Side-chain replacements in a nanobody against elongation factor 1-beta

The target is elongation factor 1-beta from Aeropyrum pernix: MARVAVVVKVYPDDVSIDPKTLAERIKSKLPSGYEVLAEGEEPIAFGLKALKLVIAMNEDTEGGTEEVEQLLKNIEGVQEVEVENVSRMQ

The starting binder is a nanobody of 118 residues: EVQLVESGGGVVQPGGSLRLSCAASGFTSSDYNMAWYRQAAGIERELIASIISGDVPLYVDSVKGRFTISRDNSENTMYLQMNSLRAEDTGLYYCARSDDSDLEYDYWGQGTLVTVSS

Here is the predicted structure of the unmutated complex.
Amino acid sequence: MARVAVVVKVYPDDVSIDPKTLAERIKSKLPSGYEVLAEGEEPIAFGLKALKLVIAMNEDTEGGTEEVEQLLKNIEGVQEVEVENVSRMQ
Amino acid sequence: EVQLVESGGGVVQPGGSLRLSCAASGFTSSDYNMAWYRQAAGIERELIASIISGDVPLYVDSVKGRFTISRDNSENTMYLQMNSLRAEDTGLYYCARSDDSDLEYDYWGQGTLVTVSS
Repeated sequence: MARVAVVVKVYPDDVSIDPKTLAERIKSKLPSGYEVLAEGEEPIAFGLKALKLVIAMNEDTEGGTEEVEQLLKNIEGVQEVEVENVSRMQ
Repeated sequence: EVQLVESGGGVVQPGGSLRLSCAASGFTSSDYNMAWYRQAAGIERELIASIISGDVPLYVDSVKGRFTISRDNSENTMYLQMNSLRAEDTGLYYCARSDDSDLEYDYWGQGTLVTVSS
């Protein structure tokens, strides 16, 4: 019912991986209960960008953000995931 | 007093462009997450773009590639450049500011109307 917005930073495992490609992979593989609301790119180093996402999830999800972190880490091309913020929606 | 004042709305043809401004007063724009929302008739406000910590712009899918959010800290103003406008972009556009933790928007402007029609 109530949802939270989770800001995650997704680090690609290779400079050749376009953040837009990672975003499409993530959207295609997230299970129901998770929704990508917004996306952007953050420069990390010259030529390298992290993907930044806002993901909605149910507020009462057991373990908080642990499940979505593991789901994202298992996607091809993802090296690491950081949760930067969790905010209530509504 | 915290105030947000939108401007730049108007009537434009499909495929056209508009640039919206959100003038902030009573706070420093760069200290806060800010966003643009739009509201079409009969629908609740929807997020379209935000600019968050580190001046990172974020976009929803429906505007990605067409809209650009930015802010000019010397003018204390946030902008939304809207290109390739479509009929479904018609609505009242609001800017919003968070109060503390990031994506909870507590301060809102009055809105500026964008109408995309031939």

Each chain is numbered sequentially, with no antibody numbering scheme. All structures and effects on binding described here are computed predictions, and none comes from a laboratory measurement.

The site lies mainly on the target's strands. In the binder's CDR2 region, Ile52, Val56 and Leu58 gather around target Lys52, while Tyr59 forms a backbone-to-backbone hydrogen bond with target Glu39. In the framework, Asp61 makes a salt bridge with target Lys27, and Lys64 with target Glu24 and Glu39. In CDR3, Leu103 rests on target Val7 and Val54, and Glu104 lies against target Arg88. Every replacement is in the binder, and each mutant is compared with the parent sequence, the best design so far.

Against the parent sequence, Leu103Ile likely loses heavily on binding. Leucine covers the target's two valines and makes a backbone hydrogen bond to target Ser87. Isoleucine is similarly hydrophobic, yet the mutant cannot be placed reliably on the target, a result these contacts do not explain.

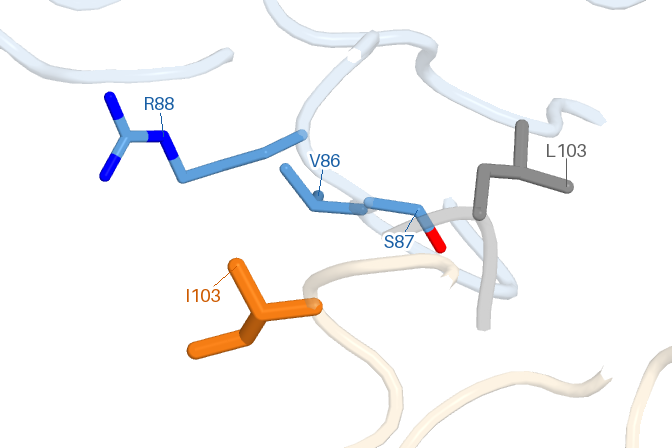
Leu103Ile near target Val86, Ser87 and Arg88, with the old binder laid onto the new pose; the old side chain is gray, the new one orange and target residues blue. Throughout, dashed lines are the polar contacts of just the one model drawn; a bond that most other predictions lack is treated as absent in the text.

Per the model, binding after Pro57Leu moves sharply downward. Proline only grazes target Glu39, Gly40 and Glu41, but with leucine the binding position becomes uncertain. The rigid ring may hold its CDR2 neighbours in shape.

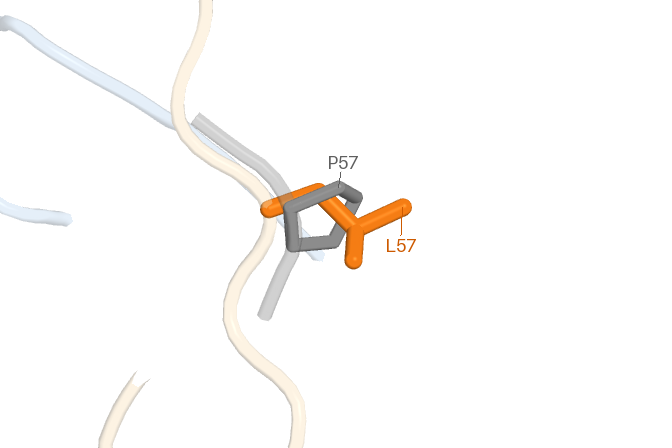
Pro57Leu, with the old binder laid onto the new pose and no target residue close enough to draw.

For Asp102Ser, the bottom line is improved predicted binding, and this mutant becomes the parent sequence. Both side chains merely brush target Asn85 and Ser87, so the contacts offer no explanation. A smaller, uncharged residue may let CDR3 settle more easily.

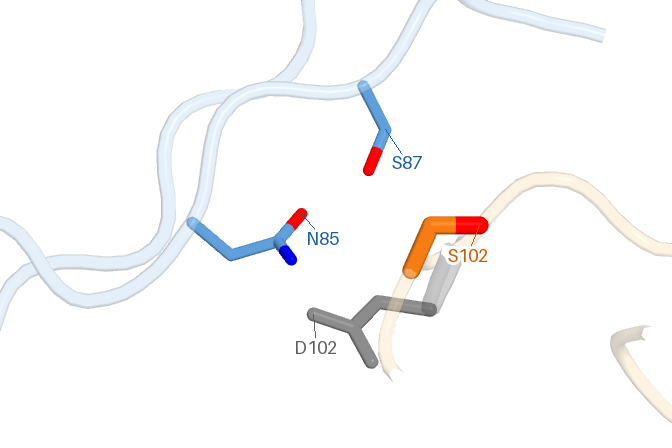
Asp102Ser beside target Asn85 and Ser87.

Tyr59His likely ties with the parent sequence on binding, so tyrosine stays. The hydrogen bond to target Glu39 persists, as it can when only main-chain atoms take part.

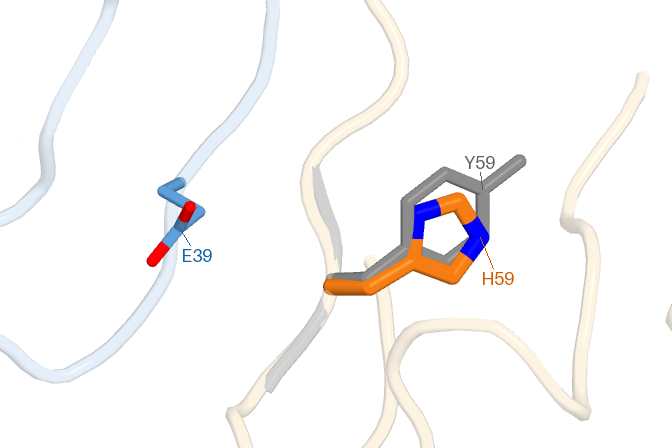
Tyr59His beside target Glu39.

After Val56Glu+Tyr59Arg, modelled binding falls steeply. Valine lies against target Glu42 and Lys52, and tyrosine bonds to target Glu39, whereas the mutant has no dependable binding arrangement. A new carboxylate may repel Glu42, but the effects of the two replacements cannot be separated.

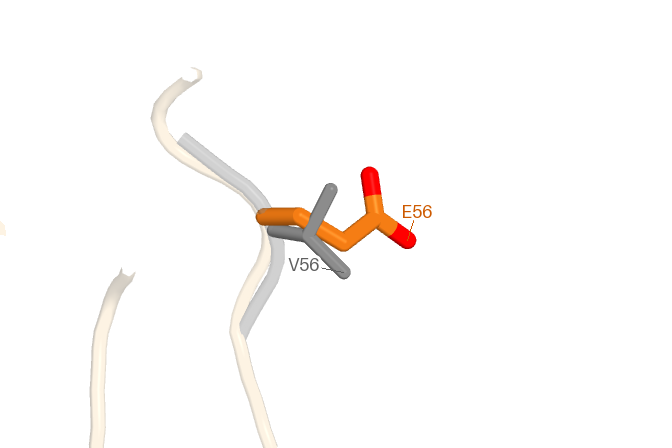
Val56Glu, with the old binder laid onto the new pose and no target residue within drawing distance.

The verdict on Tyr59Asn is much poorer predicted binding. Asparagine could in principle keep the backbone bond to target Glu39, yet no convincing complex emerges. Since histidine is tolerated, an aromatic ring may help support this stretch of the binder.

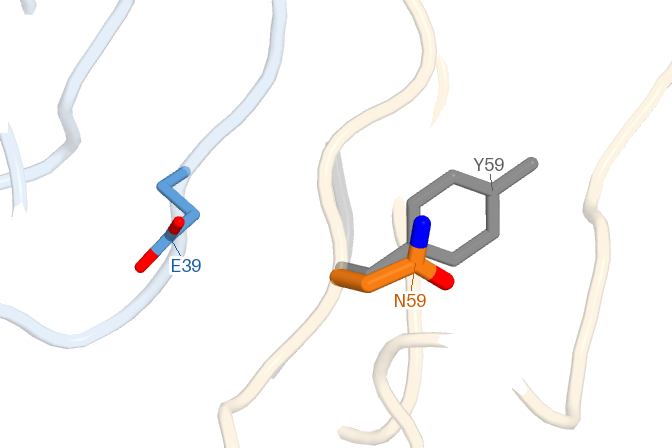
Tyr59Asn beside target Glu39.

Val56Trp likely loses to the parent sequence on binding by a wide margin. Valine's fit against target Glu42 and Lys52 gives way to an uncertain placement, suggesting that there is too little room for an indole ring.

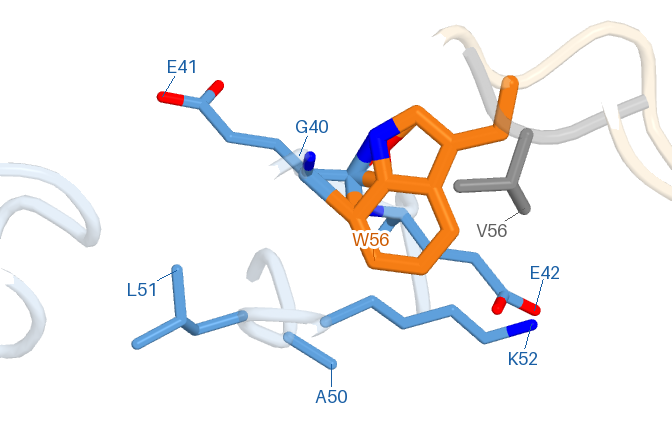
Val56Trp among target residues including Glu41, Glu42 and Lys52.

Computed binding after Ser29Ile+Asp99Glu moves neither up nor down, and the pair is not kept. Neither position touches the target steadily, before or after. Elsewhere, binder Glu104 gains a salt bridge with target Arg88 but loses contact with target Ser87.

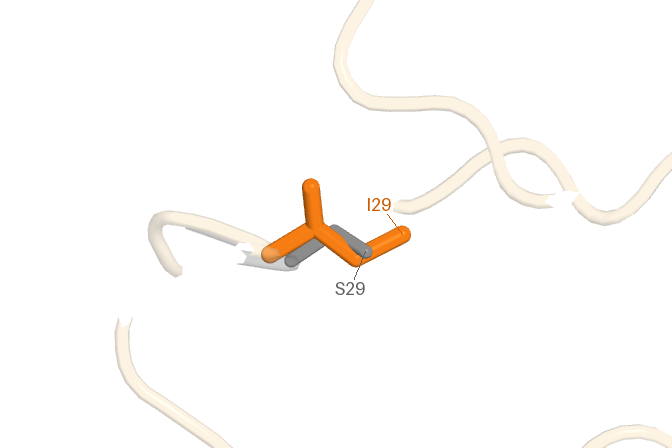
Ser29Ile, with no target residue close enough to draw.

Ile52Tyr+Ser102Thr comes out with far poorer predicted binding. In the parent sequence, isoleucine leans on target Lys52 and serine skims target Asn85 and Ser87; the mutant's contacts cannot be assigned with confidence. Both replacements add bulk, and either could be responsible.

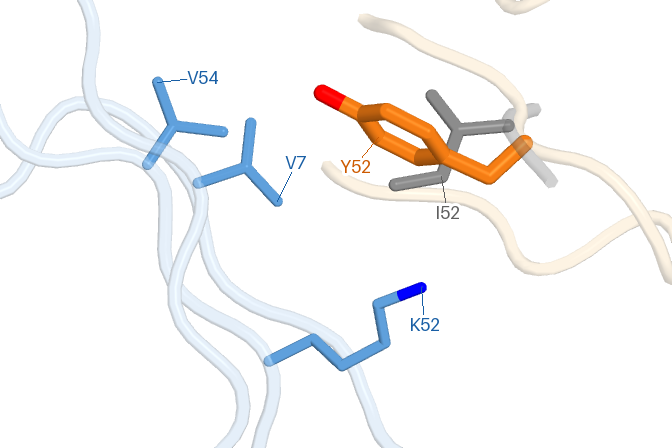
Ile52Tyr near target Val7, Lys52 and Val54.

Against the parent sequence, Tyr59Gly likely loses badly on binding. The backbone bond to target Glu39 survives, but binder Lys64 no longer rests against that glutamate, nor binder Glu104 against target Arg88. The bond alone thus appears insufficient, consistent with a supporting role for the ring.

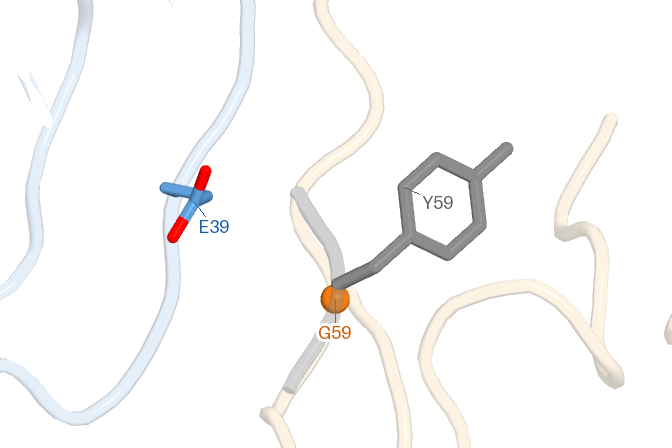
Tyr59Gly beside target Glu39.

Per the model, Tyr105Gln sends binding far downward. Neither residue holds a steady contact with the target, but CDR3 rearranges. Binder Leu103 loses target Val7 and its bond to target Ser87, which binder Glu104 also leaves. Binder Asp100 and Ser101 now meet target Asn85, and Ser101 takes over Val7. The tyrosine probably braces the loop.

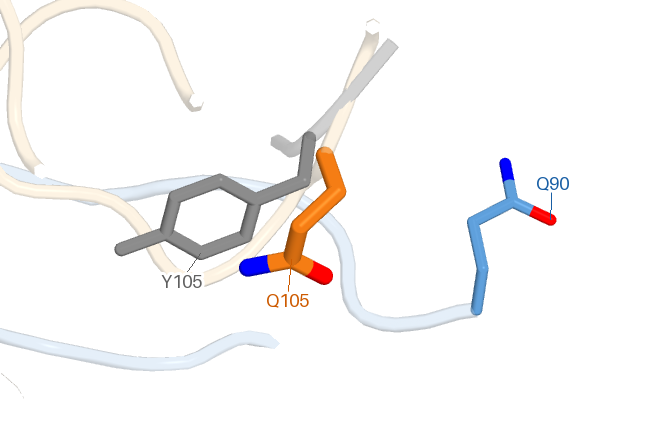
Tyr105Gln near target Gln90.

The bottom line on Ser102Asn is poorer predicted binding. The light touch on target Asn85 and Ser87 remains, but binder Glu104 loses its packing against target Ser87 and Arg88. Neutral asparagine, like aspartate, trails serine, which suggests that size matters here apart from any effect of charge.

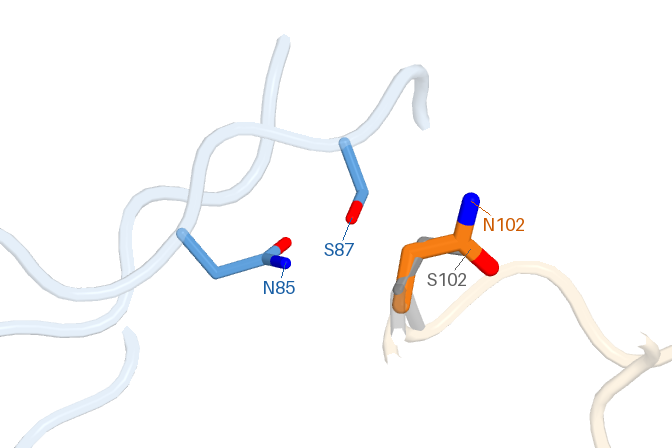
Ser102Asn beside target Asn85 and Ser87.

Leu103Ile, now made next to binder Ser102, likely wins on binding and joins the parent sequence. Isoleucine keeps leucine's contacts with target Val7, Val54 and Ser87, while binder Ser53 gains a backbone hydrogen bond to target Lys52. The same replacement fares very badly next to Asp102, so its value depends on its neighbour. Perhaps serine lets the loop accommodate a side chain that branches closer to the backbone.

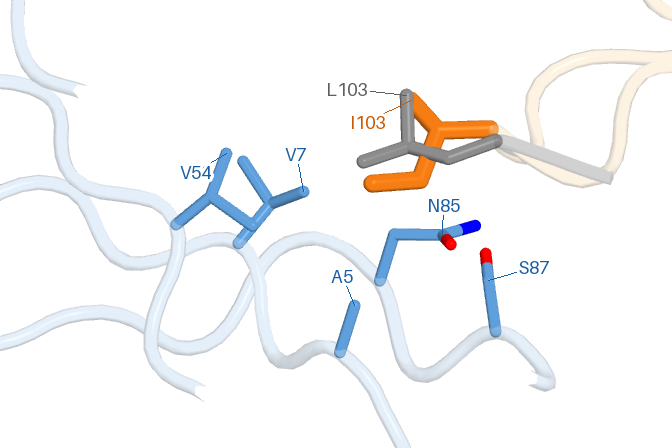
Leu103Ile among target Ala5, Val7, Val54, Asn85 and Ser87.

Modelled binding after Ser53Asp+Ser101Asp edges slightly upward, and both replacements are carried forward. Binder position 53 exchanges its backbone bond to target Lys52 for a salt bridge, although the like charge of nearby target Glu84 may offset the benefit. Binder position 101 goes from faint contact with target Asn85 to a backbone hydrogen bond. Neither replacement can be credited alone.

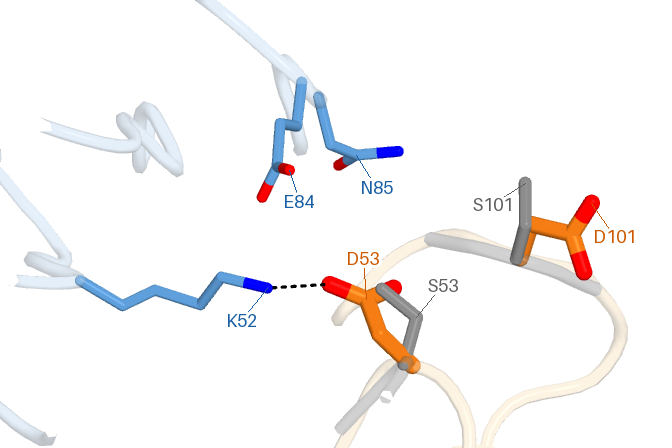
Ser53Asp+Ser101Asp with target Lys52, Glu84 and Asn85.

The verdict on Ser102Tyr+Glu104Asp is much poorer predicted binding. Unlike serine, tyrosine presses against target Val7 and Asn85, and binder Ile103 loses both target valines. Aspartate, shorter than glutamate, gives up the hold on target Ser87 and Arg88 and only grazes Arg88, Met89 and Gln90. Polar gains, including a salt bridge from binder Lys64 to target Glu24, apparently fail to compensate. Either replacement could be disturbing the loop.

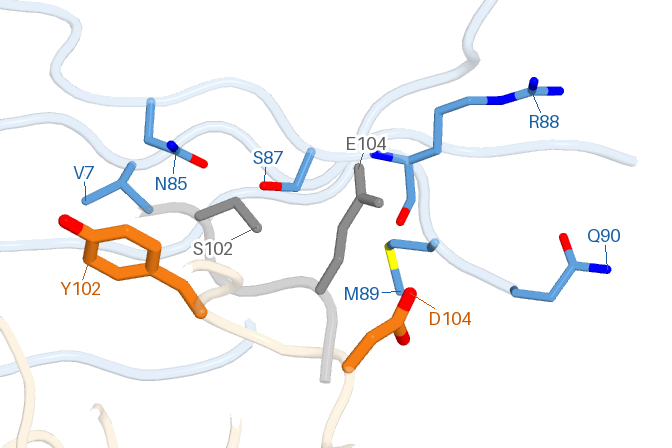
Ser102Tyr+Glu104Asp with target Val7, Asn85, Ser87, Arg88, Met89 and Gln90.

Glu104Gln likely ties with the parent sequence on binding, and glutamate is retained. Glutamate lies along target Ser87 and Arg88 and bonds to the arginine's backbone; glutamine also hydrogen-bonds to Arg88. The negative charge therefore seems dispensable.

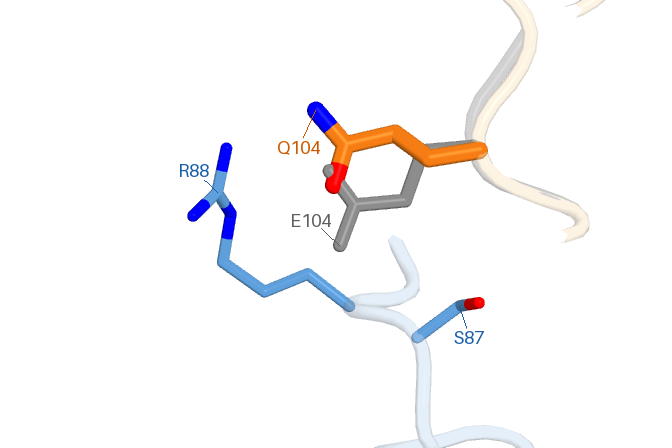
Glu104Gln beside target Ser87 and Arg88.

After Ile103Gln, computed binding drops sharply. Isoleucine covers target Val7 and Val54 and bonds to target Ser87, but with glutamine no reliable complex is predicted. A polar amide is presumably a poor partner for these hydrophobic valines.

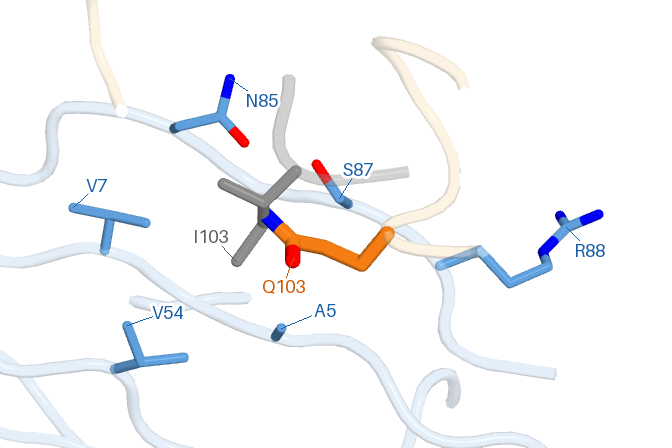
Ile103Gln among target residues including Val7, Val54 and Ser87.

The best design overall is Ser53Asp+Ser101Asp+Asp102Ser+Leu103Ile, which has a confidently modelled interface and is predicted to bind far better than the start: EVQLVESGGGVVQPGGSLRLSCAASGFTSSDYNMAWYRQAAGIERELIASIIDGDVPLYVDSVKGRFTISRDNSENTMYLQMNSLRAEDTGLYYCARSDDDSIEYDYWGQGTLVTVSS

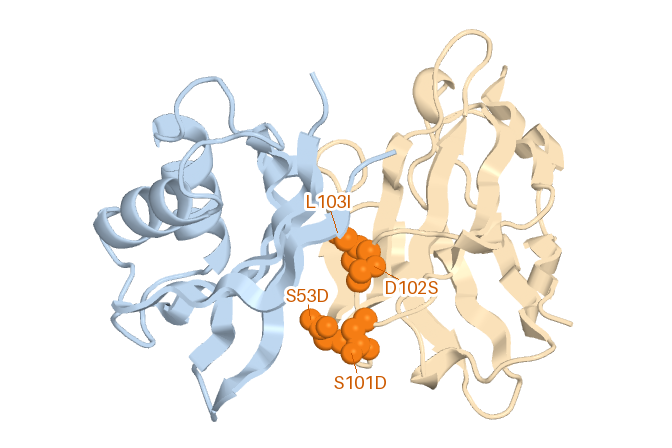
The whole final complex, with the target pale blue, the binder pale orange and side chains that differ from the start as orange spheres.

For this target, the predictions favor a binder anchored in two places. In CDR3, they favor a branched hydrophobic residue at 103 over target Val7 and Val54, preferably isoleucine provided that a small serine occupies 102. Glutamate or glutamine at 104 reaches target Arg88, and Tyr105 appears to support the loop. In CDR2, they favor aliphatic Ile52, Val56 and Leu58 against target Lys52, Glu42 and Glu39, with proline at 57 and tyrosine or histidine at 59. Framework Asp61 and Lys64 supply salt bridges to target Lys27 and Glu39, and aspartates at binder 53 and 101 together add a little.

The predictions disfavor tryptophan at binder position 56, asparagine or glycine at 59, aspartate or asparagine at 102, and glutamine at 103. They also caution against treating Pro57 and Tyr105 as expendable simply because they make little contact with the target.